# A nanobody interface on a GntR-type helix-turn-helix protein

The starting design is a nanobody that rests its three binding loops against two helices, and the loop between them, of an HTH gntR-type domain-containing protein from Streptomycetaceae. All structures and binding outcomes here are predictions, not measurements.

Target sequence: MTLMSNEAVQPYQRIVQDVRDEIRSGRWTAGTKLPSTRELAEGYGVAAGTVQRALTELRTAGLIYSHQGRGSFITETASESSEDSTARALRALEEQVADLAARLERIEKGRSD

Starting nanobody: EVQLVESGGRLVRTGGSLRLSCAASGFSFRLYNMGWFRQAPGKEREVVAAIRGGSGRTWHADFVKGRFTISRDNAKNTVYLQMNSLKPEDTAVYYCAAVLMTVTSVAPSAFEYWGQGTQVTVSS

Predicted starting complex, target first:
């Protein structure tokens, strides 16, 4: 069984994934304006309807919102909505490690006083 | 992590040709406009050419029209500058830069990510 080519991936999914990647990386933050429907259609070689499907999915996922007459923008909660469970667990562990390190430092400092 | 790495700069004779490449990584390349800029010693950085992420529309500064051509290959995440009919005044460090495709300005201050540059020297 041969793996499917890029041509089998739905075009709107490429747009959705690229936007998710920009949010997850922190390059696009709350209030960042997305390219227009026309710009996205041209950049991905797809019809405007395909772009609208991608925008609908992003909106439903809580990643973007529409501002009447001004376009689509990244929501304030987009980083939380784009984050998967593994990334959340890693961040929680990092916070626990930082807390333990701070507590250890206080103990060591108190002993030297 | 965004990286832009230019290559291809070297010494060439007046009238010669050179192709610069800029390998991009760490961002969704199709969503960004790309530009080539240059800076000669003691001078301000100036735009040479730009190419849109969307339509692929190109823009070239008047001082290079007919001689330089910008292009991009989205499959390779690479932008190119073909430089023909080179002159001594083209001697400079050439920089690749990127900005989100909603930004329409070609001014250096409008571009967010920059490469380290590649030296082009055109001898008499």
């Amino acid at each position: 069984m041969t793996l499917m080519s890029n041509e089998a991936v739905q075009p709107y999914q490429r747009i959705v994934q690229d936007v998710r990647d920009e949010i997850r990386s922190g390059r696009w933050t709350a209030g960042t304006k997305l390219p227009s429907t026309r710009e996205l259609a041209e950049g991905y070689g797809v019809a405007a309807g395909t772009v609208q499907r991608a925008l609908t999915e992003l909106r439903t996922a809580g990643l973007i919102y529409s501002h009447q007459g001004r376009g689509s923008f990244i929501t304030e909660t987009a980083s939380e909505s784009s984050e998967d469970s593994t990334a959340r667990a890693l961040r929680a562990l990092e916070e626990q490690v930082a807390d333990l390190a701070a507590r250890l430092e206080r103990i060591e400092k108190g002993r030297s006083d | 992590e965004v990286q832009l790495v230019e290559s291809g700069g070297r010494l060439v004779r007046t009238g010669g040709s050179l192709r610069l490449s800029c390998a991009a990584s760490g961002f969704s390349f199709r969503l960004y406009n790309m530009g080539w800029f240059r800076q000669a010693p003691g001078k301000e950085r100036e735009v040479v050419a730009a190419i849109r992420g969307g339509s692929g529309r190109t823009w070239h500064a008047d001082f290079v029209k007919g001689r330089f051509t910008i292009s991009r290959d989205n499959a390779k995440n690479t932008v190119y500058l073909q430089m023909n009919s080179l002159k001594p005044e083209d001697t400079a460090v050439y920089y690749c830069a990127a900005v989100l495709m909603t930004v329409t300005s070609v001014a250096p201050s409008a571009f967010e990510y920059w490469g380290q540059g590649t030296q082009v020297t055109v001898s008499s």

Numbering is sequential along each chain and follows no antibody scheme. In CDR1, Gly26 and Phe27 meet target Arg27, Ser28 and Tyr32 hydrogen-bond to target Glu22, and Arg30 and Leu31 lie against target Tyr44. Arg52 of CDR2 pairs with target Glu39. In CDR3, Leu100 touches target Trp28, while Met101 and Thr102 cover target Pro35. Each step mutates the best design so far, called the baseline.

## CDR1 and its neighbours

The first step is S28K/Y32D. Binder Ser28 hydrogen-bonds to target Glu22 and the Asp18 backbone, and binder Tyr32 to target Glu22 and Trp28. The variant ranks far lower and cannot be placed reliably on the target. Lysine probably fits the serine's niche poorly, and aspartate may repel Glu22, though the two effects are not separated.

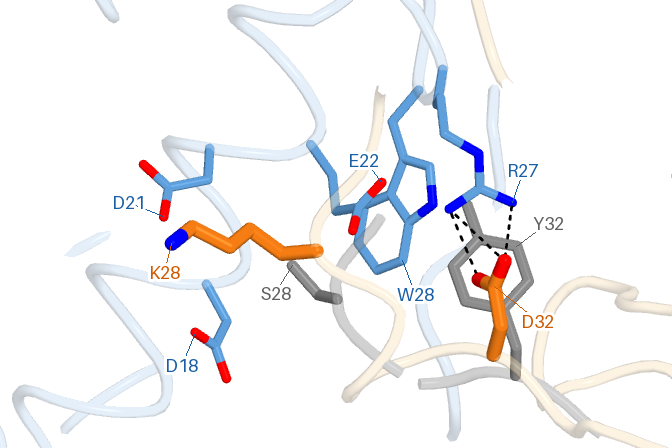
S28K/Y32D near target Asp18, Glu22 and Trp28, with old side chains in gray, new ones in orange and target residues in blue. Throughout, dashed lines are the polar contacts of just the one model drawn; only those that persist from model to model count as bonds in the text.

G26E/R30D/L100D replaces a glycine whose backbone bonds to target Arg27, along with side chains touching target Tyr44 and Trp28. It is predicted to weaken binding greatly, and no dependable pose emerges. The added carboxylates plausibly disagree with an already acidic surface.

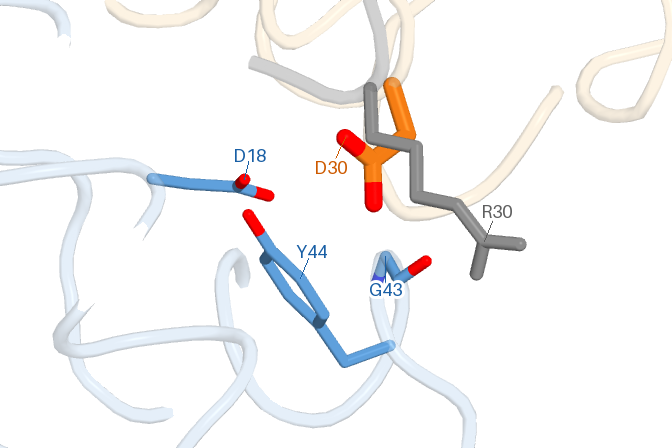
R30D, laid onto the earlier design's pose, near target Asp18, Gly43 and Tyr44.

L31M/R52K/L100V alters Leu31, which sits among target Asp18, Trp28 and Tyr44, together with the binder's Arg52 bridge to Glu39 and Leu100 contact with Trp28. The design ranks worse. Lysine and valine keep those partners, but methionine loses Asp18, suggesting that shape matters even when chemistry is conserved.

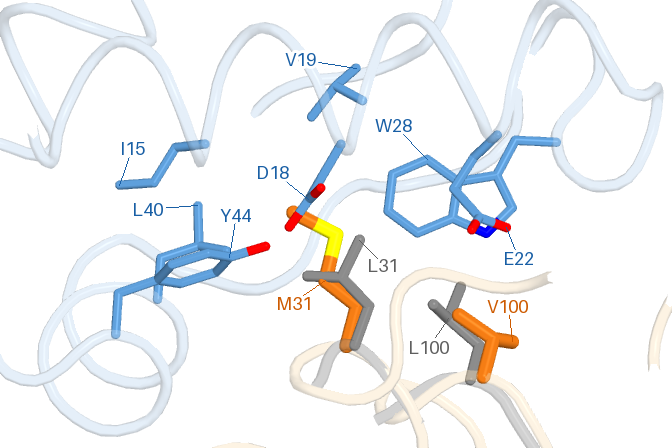
L31M/L100V beside target Asp18, Trp28 and Tyr44.

## CDR3 and the flanking contacts

T102K changes only the threonine resting on target Pro35, and ranks lower. The lysine merely grazes target Thr32 and Lys33. Losing the proline contact and approaching another positive charge could both contribute.

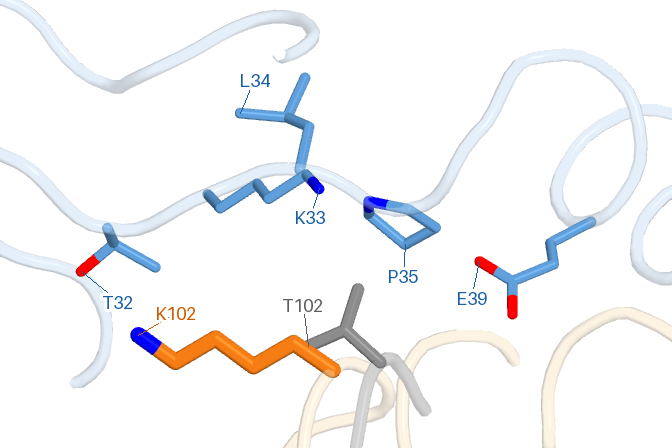
T102K beside target Thr32, Lys33 and Pro35.

In F27Q/T102I, the outgoing residues contact target Arg27 and Pro35, respectively. The result ranks far worse, with no trustworthy placement. Removing an aromatic partner for the arginine may be costly, but the isoleucine could share responsibility.

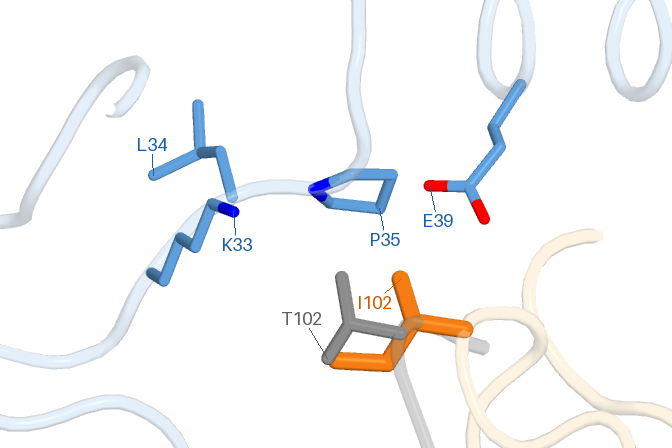
T102I near target Lys33, Leu34 and Pro35.

R30L/R52N removes two binder arginines, one against target Tyr44 and one bridged to target Glu39. The ranking is essentially unchanged. Leucine keeps the tyrosine contact while asparagine finds no lasting partner, so the salt bridge appears dispensable in this combination. The baseline stays as it is.

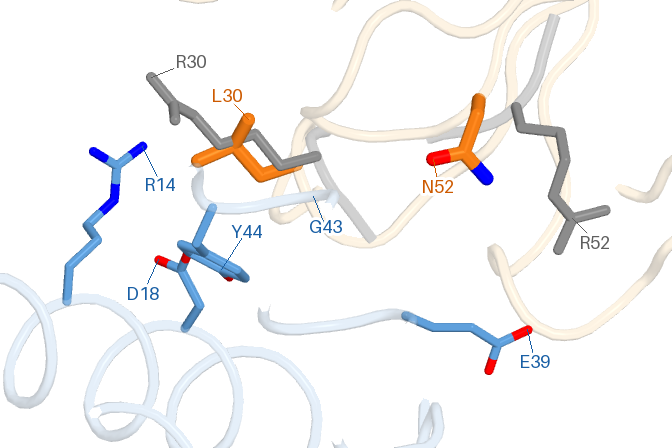
R30L/R52N with target Glu39 and Tyr44.

R52K/M101W changes the same bridge and the methionine lying over target Pro35 and Glu39. Predicted binding weakens. Tryptophan keeps both contacts and adds target Leu34, but the lysine scarcely reaches Glu39 and binder Thr102 leaves Pro35. The bulky ring may displace its neighbours.

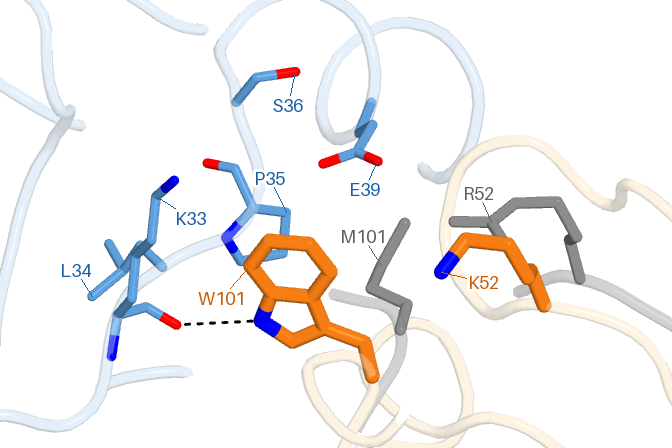
R52K/M101W near target Leu34, Pro35 and Glu39.

T102F/A110S replaces the threonine on target Pro35 and a CDR3 alanine with no stable target contact. This variant ranks lower. Phenylalanine lies against target Lys33 instead, and serine stays off the interface, so the lost proline contact is a possible cause.

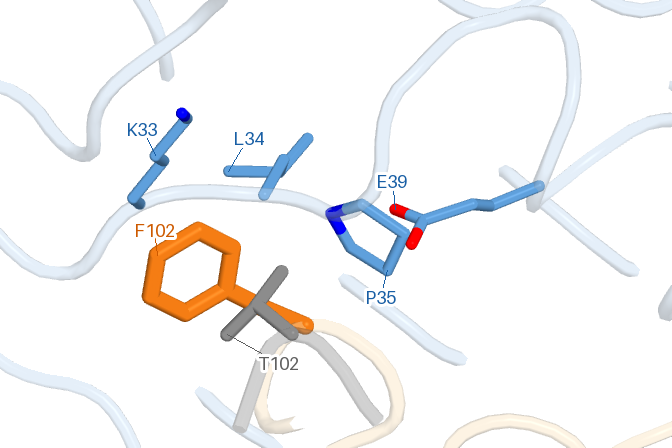
T102F beside target Lys33 and Pro35.

G26E/Y32D combines mutations at the glycine bonded to target Arg27 and the tyrosine bonded to target Glu22 and Trp28. It ranks far lower, and its position on the target is uncertain. Aspartate probably cannot replace the tyrosine's reach or hydrogen-bond donation, although neither mutation is tested alone.

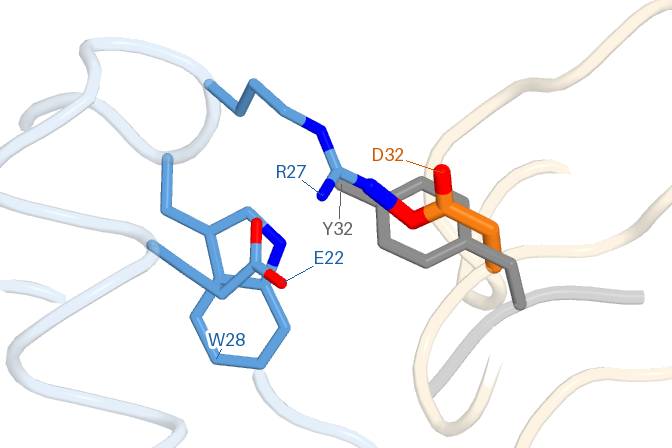
Y32D near target Glu22, Arg27 and Trp28.

T102L puts a larger, nonpolar residue in place of the threonine on target Pro35. It is predicted to weaken binding. Leucine also shifts to target Lys33, where hydrophobic contact alone seems a poor exchange.

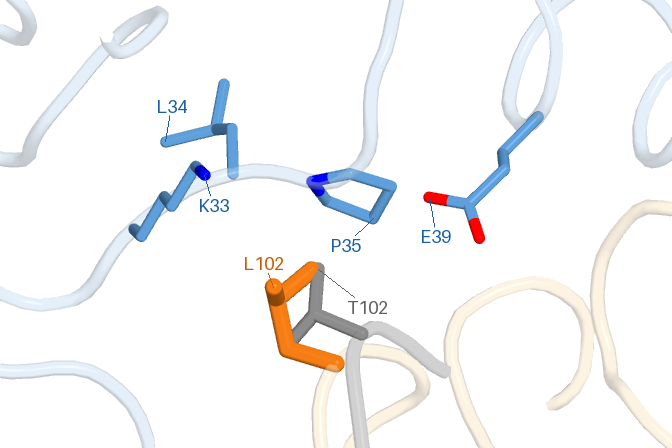
T102L with target Lys33, Leu34 and Pro35.

R30P/L100S/T102F changes residues touching target Tyr44, Trp28 and Pro35, respectively, and ranks worse. Proline retains Tyr44, and binder Asn74 gains a hydrogen bond to the target Gly43 backbone. However, serine only brushes Trp28 and phenylalanine moves to target Thr32, which suggests a looser hold by CDR3.

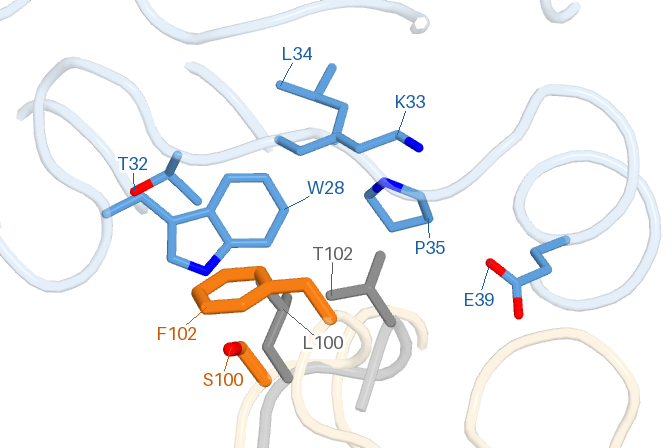
L100S/T102F near target Trp28, Thr32 and Pro35.

L100R/T102D introduces charges at the binder positions touching target Trp28 and Pro35. It ranks higher and becomes the baseline. Arginine stays against Trp28, while aspartate lies against target Lys33. A long cationic side chain can suit an aromatic ring, and an acid may complement Lys33 as the earlier replacements could not. Neither mutation can be credited alone.

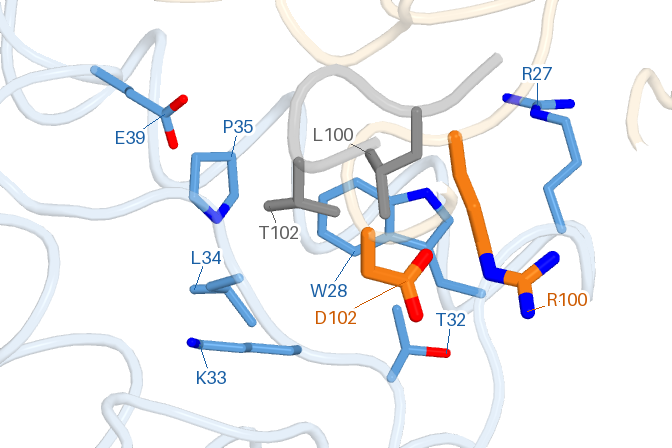
L100R/T102D beside target Trp28, Thr32 and Lys33.

## CDR2, CDR1 and the helix bearing Tyr44

G56R replaces a CDR2 glycine that has no persistent contact with the target. The mutation is predicted to strengthen binding and is carried forward. The arginine has no steady partner either, so contacts do not explain the gain. Longer-range attraction to the acidic surface is one possibility.

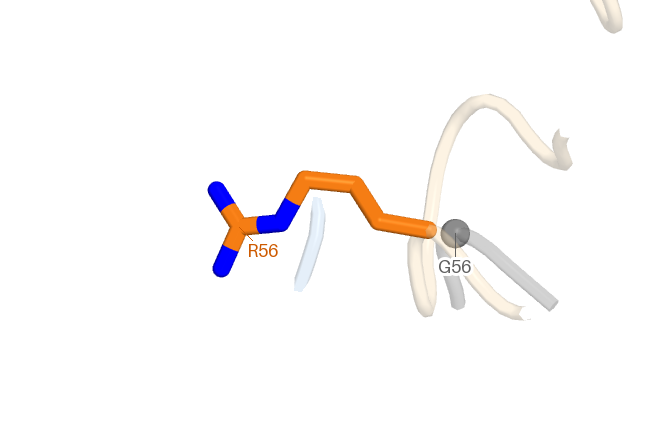
G56R, with no target residue close enough to be drawn.

Next comes R30P/G54S/F111Y. In the baseline, binder Arg30 and Gly54 both hydrogen-bond to the target Gly43 backbone, Arg30 also touches Tyr44, and binder Phe111 has no regular contact. The variant ranks about level and is not kept. Proline holds Tyr44, serine meets target Glu39 and Glu42, and the new tyrosine remains unengaged. Binder Arg56 reaches Glu42 and binder Asn74 bonds to Gly43, perhaps offsetting the lost hydrogen bonds.

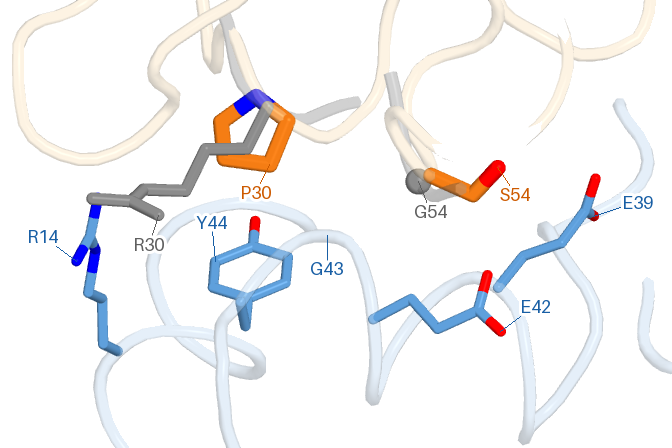
R30P/G54S near target Glu39, Glu42, Gly43 and Tyr44.

R30P/N33S/G54S makes the same two changes at target Gly43 and Tyr44, now with a mutation of CDR1 Asn33, which lacks a steady target partner. It ranks better and becomes the baseline. Proline again touches Tyr44, and binder Ser54 and Arg56 meet target Glu42. Binder Leu31 gains target Pro35, while binder Arg57 takes up contact with Glu39 as Met101 loses it. Ser33 makes no lasting contact and may act through loop shape, although the absence of F111Y also distinguishes this step from the previous one.

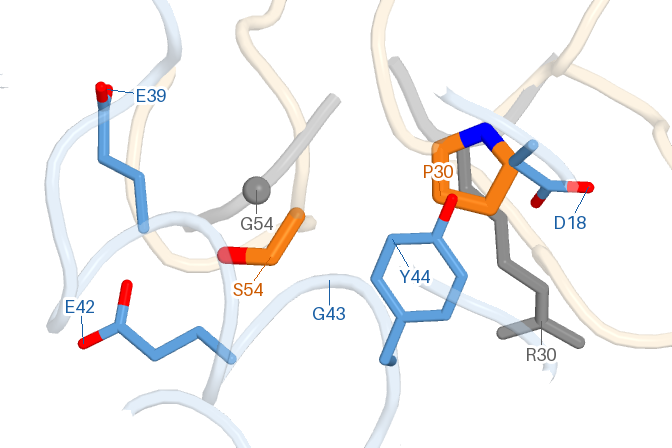
R30P/G54S with target Asp18, Glu39, Glu42 and Tyr44.

P30R restores arginine where proline rests on target Tyr44. Predicted binding is much the same, and the baseline keeps proline. Arginine touches Tyr44 and bonds to the target Gly43 backbone, and binder Arg56 forms a salt bridge with Glu42. These gains may be cancelled by the restored arginine's closeness to target Arg14.

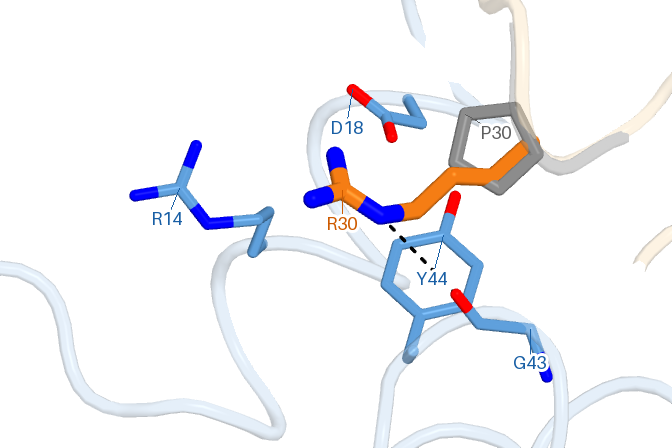
P30R near target Arg14, Gly43 and Tyr44.

L31S/R57W replaces a leucine nestled among target Asp18, Val19, Trp28, Pro35 and Tyr44, and an arginine that bridges to target Glu42 while lying against Arg38 and Glu39. The design ranks lower. Serine retains only Trp28 and Pro35, tryptophan skims the helix, and binder Arg100 loses a hydrogen bond to target Thr32. New contacts, including a bond from binder Ser54 to Glu42, apparently cannot make up for the lost packing and salt bridge.

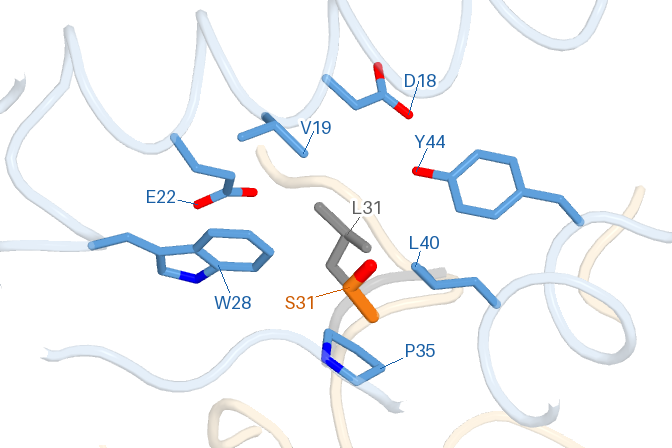
L31S among target Asp18, Val19, Trp28, Pro35 and Tyr44.

## The interface as a whole

The best design carries R30P/N33S/G54S/G56R/L100R/T102D. It ranks far higher than the start, and its interface is predicted with confidence.

Final nanobody: EVQLVESGGRLVRTGGSLRLSCAASGFSFPLYSMGWFRQAPGKEREVVAAIRGSSRRTWHADFVKGRFTISRDNAKNTVYLQMNSLKPEDTAVYYCAAVRMDVTSVAPSAFEYWGQGTQVTVSS

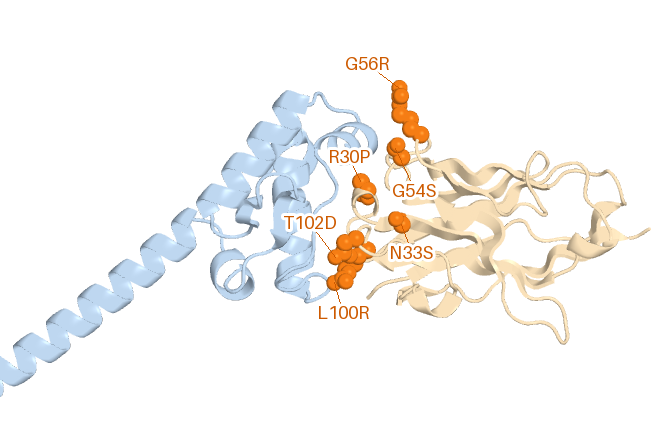
The final complex, with the target in pale blue, the binder in pale orange and side chains that differ from the start as orange spheres.

The predictions favor preserving the CDR1 core: Gly26 and aromatic Phe27 at target Arg27, the hydroxyls of Ser28 and Tyr32 at target Glu22, and hydrophobic Leu31 between target Trp28 and Tyr44. This evidence comes from combined mutations, so individual contributions remain uncertain. Binder position 30 is more permissive, with arginine, leucine and proline all reaching Tyr44.

Around that core, the predictions favor Met101 on target Pro35, the pair Arg100 and Asp102 against target Trp28, Thr32 and Lys33, and an arginine-rich CDR2 facing target Glu39 and Glu42. They disfavor designs that add acids to CDR1, shrink binder positions 31 or 100, or place lysine or a large hydrophobic side chain at position 102.